Researcher: The target is the mutator protein MutT from Bacillota, possibly just one domain of it: MDYRYCPYCGTPLVTKTDKEPPCLYCPHCEKFLYRNPMAAVAGIVLNDTGAILLVQRAAGETYPGKWCIPCGHIEWGEDIRAALVREMAEETGLAVTAERIYEVESNFHQPAALSVGCWFMCTVTGGDLQASDDAADARYFHYRYLPELAFPTDRMVLNKLFYQGLLA

The starting design is a 74-residue minibinder: RRRFFGGGDDDEDDDERYQYAFELLFDIAEEGPDADLSEAREVLEHLSSEQLQLAYNFFSIRSPEVRELLEEYL

Where do they meet?

Modeller: The structures and binding effects here are a prediction model's presumably reasonable guesses, not measurements. On binder helix 1, Y18 and F22 lie against the target loop around F108 and H109, Q19 reaches target Y63, and F26 rests on target P152, R155 and M156. Binder D27 and E30 form salt bridges with that arginine. From helix 3, L54 and F58 also meet target F108, while R62 pairs with target E105.

Researcher: F22Y: good idea or bad idea for binding?

Modeller: Neither, really. Predicted binding holds steady. Either ring sits against target F108, H109 and P152, so the added hydroxyl seems tolerated without being useful. Binder F26 loses touch with target R155, and the starting design stays.

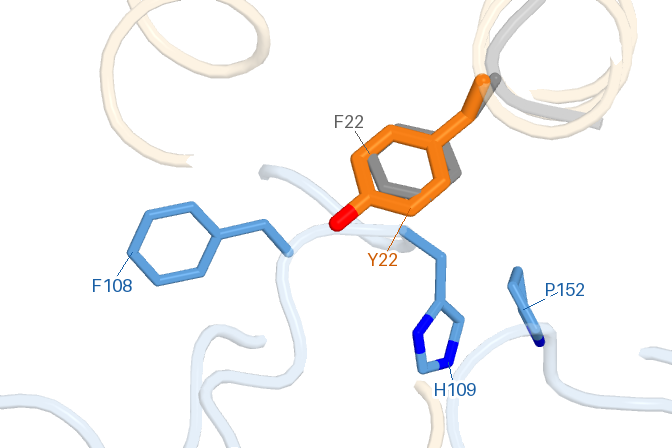
F22Y, with the old side chain in gray, the new one in orange, and target F108, H109 and P152 in blue. In every panel, a dashed line is a polar contact in that particular model; the text follows the consensus of the predictions, so the two can differ.

Researcher: I'm worried D15E might wreck binding. Should I be?

Modeller: No, it is predicted to leave binding alone. This helix 1 aspartate has no lasting contact with the target. The longer glutamate only grazes target Q110 as the binder shifts, probably too little to matter. D15 stays.

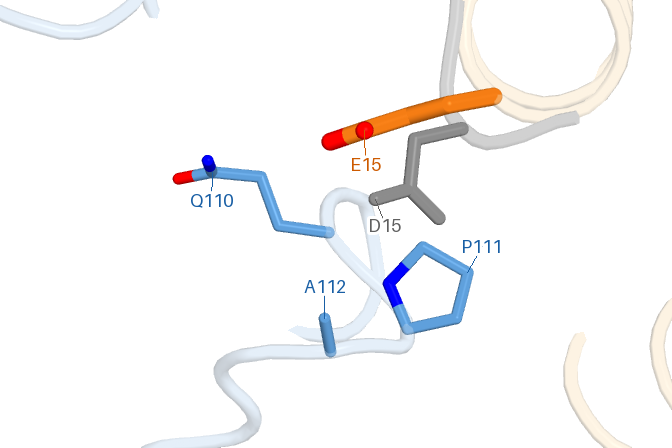
D15E with target Q110, P111 and A112.

Researcher: Does E30M strengthen or weaken the complex?

Modeller: Neither, as modelled. Methionine gives up the salt bridge to target R155 and the hydrogen bond to target N159, which it merely brushes. Those polar links may be worth little because water competes for them. The edit is not kept.

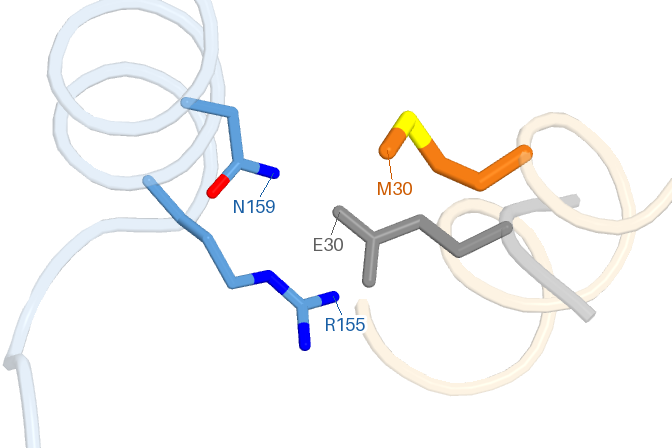
E30M with target R155 and N159.

Researcher: And E30D, good idea or bad?

Modeller: Neither; computed binding is about the same. Aspartate keeps the charge but has less reach. The pose shifts, and this mutant also loses both links, just skimming target N159. That again suggests binder E30 is dispensable, though it stays.

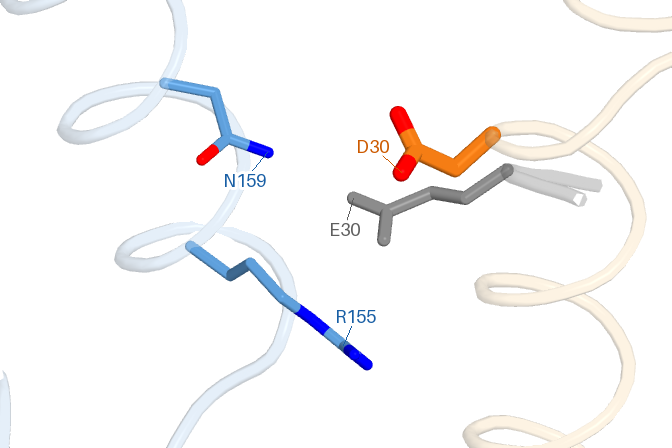
E30D with target R155 and N159.

Researcher: Should I worry that E23W might ruin binding?

Modeller: No, it is predicted to enhance it. The helix 1 glutamate hardly reaches target K66. With tryptophan, the binder repositions and lays the indole against target L149, F151, P152 and R155, while binder F26 leaves R155. A broad aromatic face can cover nonpolar side chains and lie along an arginine, which plausibly explains the gain. This mutant becomes the best design so far.

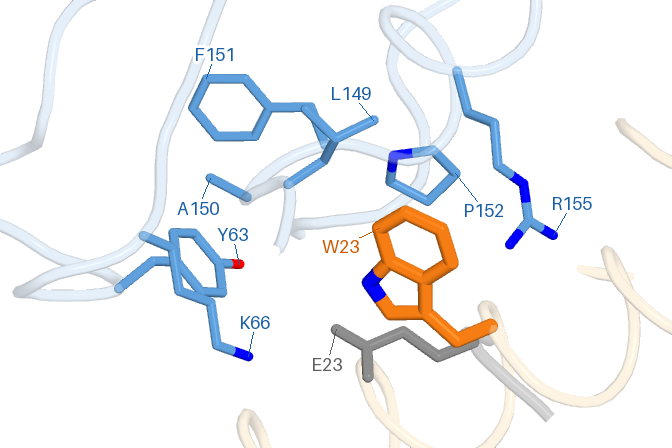
E23W with target Y63, K66, L149, A150, F151, P152 and R155.

Researcher: Does adding Q19Y strengthen or weaken the complex?

Modeller: It strengthens it, by prediction. Glutamine, a helical turn from binder W23, touches target Y63 and hydrogen-bonds to both it and the backbone of target A150. Tyrosine drops the hydrogen bond to Y63 but still leans on that ring, keeps the backbone bond and also meets target H109. The benefit probably comes from adding aromatic surface while retaining a polar tip. Q19Y+E23W is now the best design so far.

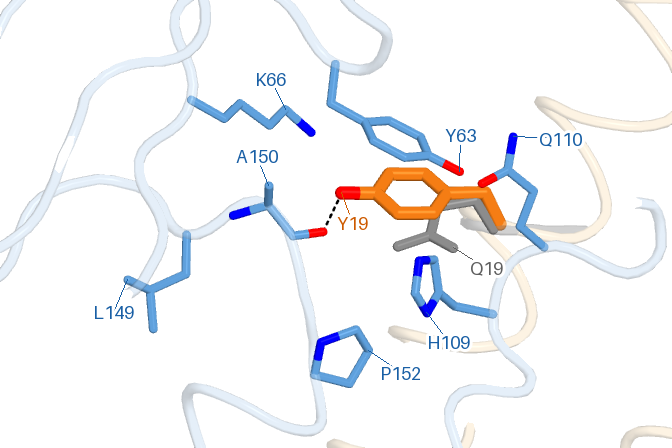
Q19Y with target Y63, K66, H109, Q110, L149, A150 and P152.

Researcher: Is L54I a good or bad idea?

Modeller: Neither, with expected binding unchanged. On helix 3, both isomers contact target F108, P111 and L114, so this nonpolar patch seems to accept either branching pattern. The pose shifts and binder F26 regains target R155, without evident benefit. L54 stays.

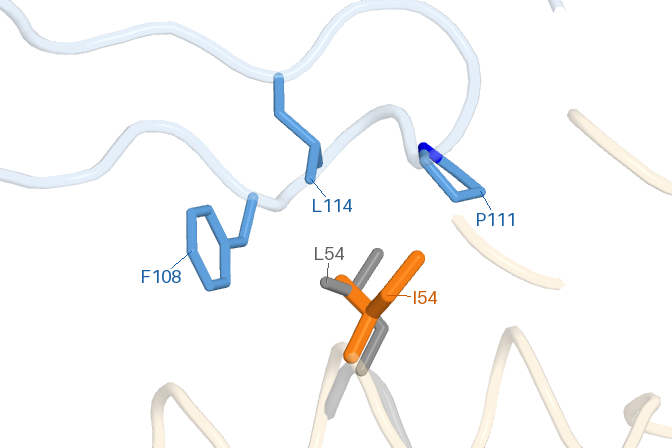
L54I with target F108, P111 and L114.

Researcher: Could D10A wreck binding?

Modeller: No, the prediction hardly moves. Neither aspartate nor alanine makes a stable target contact from this early part of helix 1. Again the binder shifts and its F26 picks up target R155, and the edit is not carried forward.

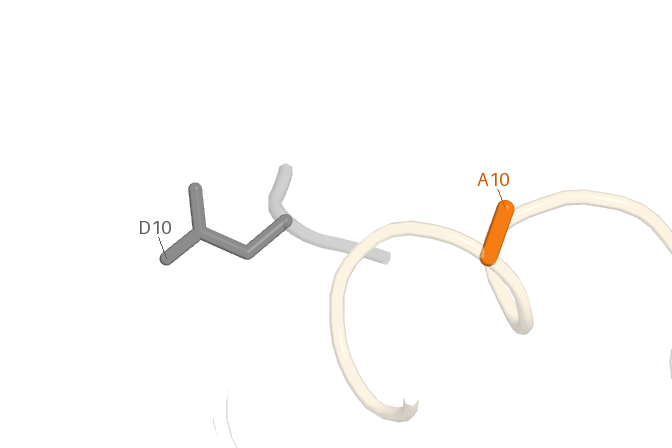
D10A, with the old binder laid onto the new pose and no target residue close enough to draw.

Researcher: Does G7A tighten or loosen the complex?

Modeller: It is predicted to do neither. Alanine restricts a backbone more than glycine does, but this binder loop position has no steady hold on the target in either form. G7 stays.

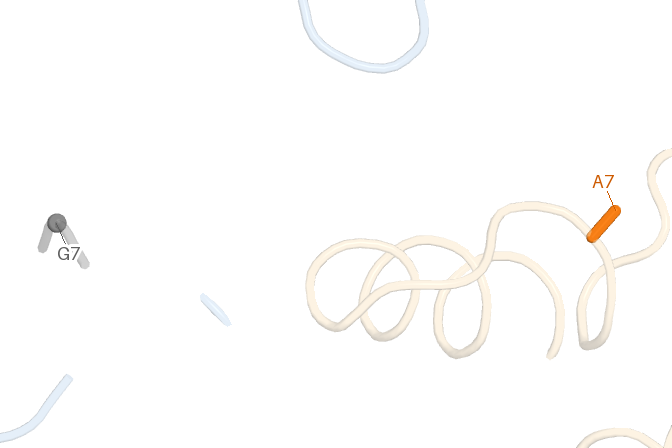
G7A, with the old binder laid onto the new pose and no target residue near enough to show.

Researcher: What about going back with W23E, good idea or bad?

Modeller: Bad idea; predicted binding drops sharply. Glutamate forms a salt bridge with target R155 but gives up tryptophan's coverage of target L149, F151 and P152. Binder E30 loses its own bridge to that arginine, and binder F26 trades target P152 for R155. A charge pair apparently cannot replace the broad nonpolar contact. W23 stays.

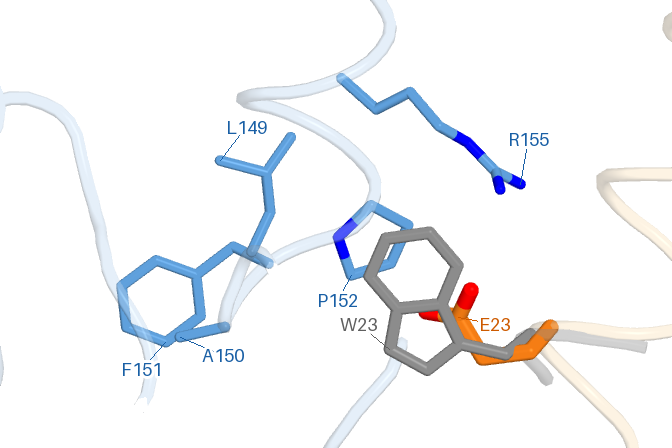
W23E with target L149, A150, F151, P152 and R155.

Researcher: I'm uneasy about D27G. Should I be?

Modeller: No, modelled binding is about level. Glycine removes a salt bridge from helix 1 to target R155, while the pose shifts and binder F26 comes against that arginine. The bridge may contribute little, or the rearrangement may compensate. D27 is retained.

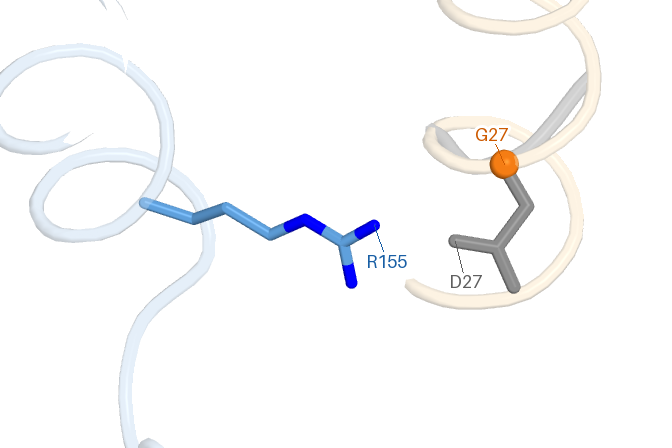
D27G with target R155.

Researcher: Does W23M strengthen or weaken the complex?

Modeller: It weakens it in the prediction. Methionine keeps target P152 but loses L149, F151 and R155. The binder shifts and its F26 meets target R155 without making up the loss. Being hydrophobic seems insufficient here without the breadth of the indole, so W23 stays.

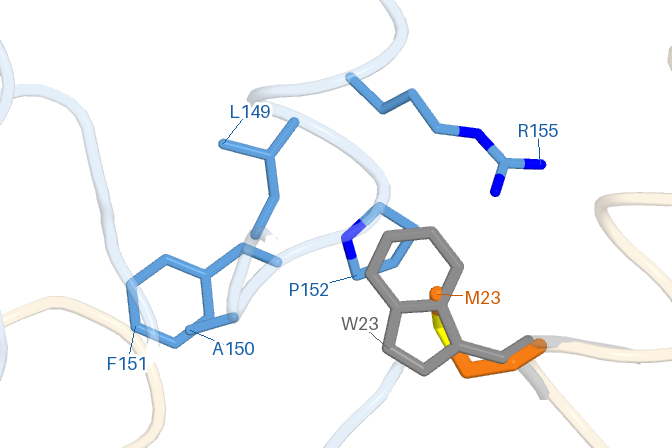
W23M with target L149, A150, F151, P152 and R155.

Researcher: F26M: good idea or bad?

Modeller: Good idea, predicted affinity rises. Methionine touches target P152 and M156 just as phenylalanine does, but now binder F58, on helix 3, also reaches M156. Perhaps a slim, flexible chain on helix 1 lets the neighbouring ring settle closer. Q19Y+E23W+F26M becomes the best design so far.

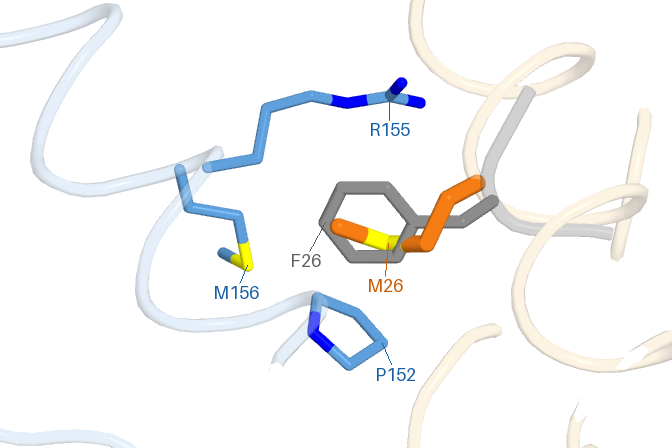
F26M with target P152, R155 and M156.

Researcher: Should I be worried about W23I?

Modeller: Yes, binding is predicted to worsen greatly. Isoleucine retains only target P152, leaving L149, F151 and R155. Its short, branched side chain presumably cannot span that surface. The contacts alone don't explain why the drop is larger than for W23M, which is made on a different background. W23 is kept.

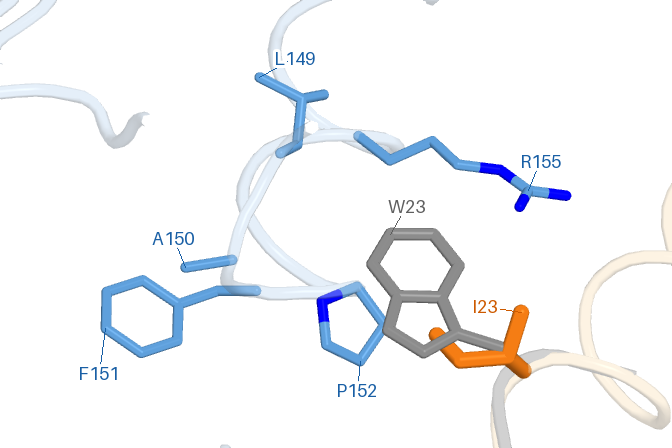
W23I with target L149, A150, F151, P152 and R155.

Researcher: Does D27L make the complex stronger or weaker?

Modeller: Neither, as computed. Leucine replaces the salt bridge to target R155 with packing against the same residue. Together with D27G, that suggests this binder position does not need a charge. D27 stays.

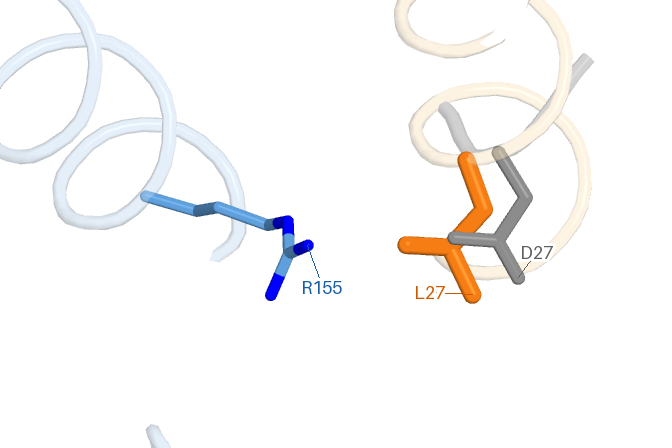
D27L with target R155.

Researcher: Is M26Y a good or bad idea for binding?

Modeller: Bad idea; expected binding falls steeply. Tyrosine still meets target P152 and M156, but the pose shifts and binder F58 loses M156. As with phenylalanine, a rigid ring may hinder the fit, and the hydroxyl may be an added burden in a nonpolar spot. M26 stays.

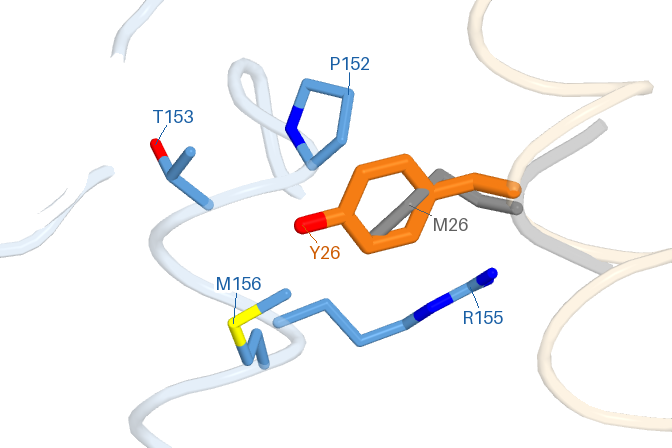
M26Y with target P152, T153, R155 and M156.

Researcher: Which design comes out best overall?

Modeller: Q19Y+E23W+F26M, which is predicted to bind far better than the start and has a confidently modelled interface. Its sequence is: RRRFFGGGDDDEDDDERYYYAFWLLMDIAEEGPDADLSEAREVLEHLSSEQLQLAYNFFSIRSPEVRELLEEYL

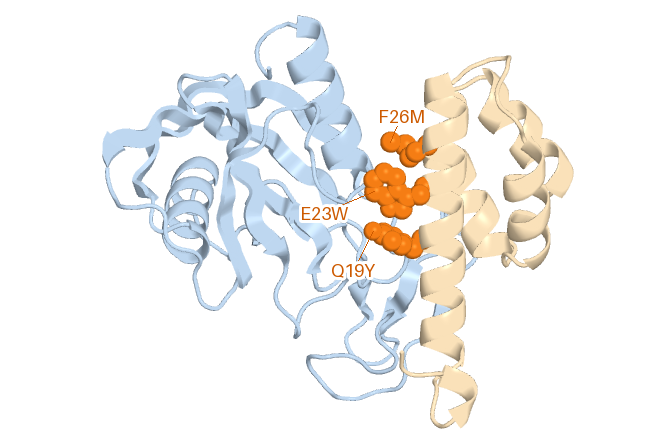
The whole final complex, with the target in pale blue, the binder in pale orange and the side chains changed by Q19Y+E23W+F26M as orange spheres.

Researcher: So what does this target want from a binder?

Modeller: The predictions favor well-fitted nonpolar contact around target P152, mostly from helix 1. Binder position 23 does best with tryptophan spanning target L149, F151, P152 and R155. Position 19 favors tyrosine, which in the final model lies against target Y63, H109 and A150 and hydrogen-bonds to target K66 and the A150 backbone. Position 26 favors flexible methionine against target P152 and M156.

Binder Y18, F22, L54 and F58 gather around target F108. Either phenylalanine or tyrosine serves at 22, and leucine or isoleucine at 54. Binder Y18, F58 and the salt-bridging R62 are never varied, so their needs are untested. The binder's acids at 27 and 30 can each be replaced singly at little predicted cost, and the edits at 7, 10 and 15 offer no gain. What the predictions advise against is a smaller or acidic side chain at binder position 23, and an aromatic ring, especially tyrosine, at 26.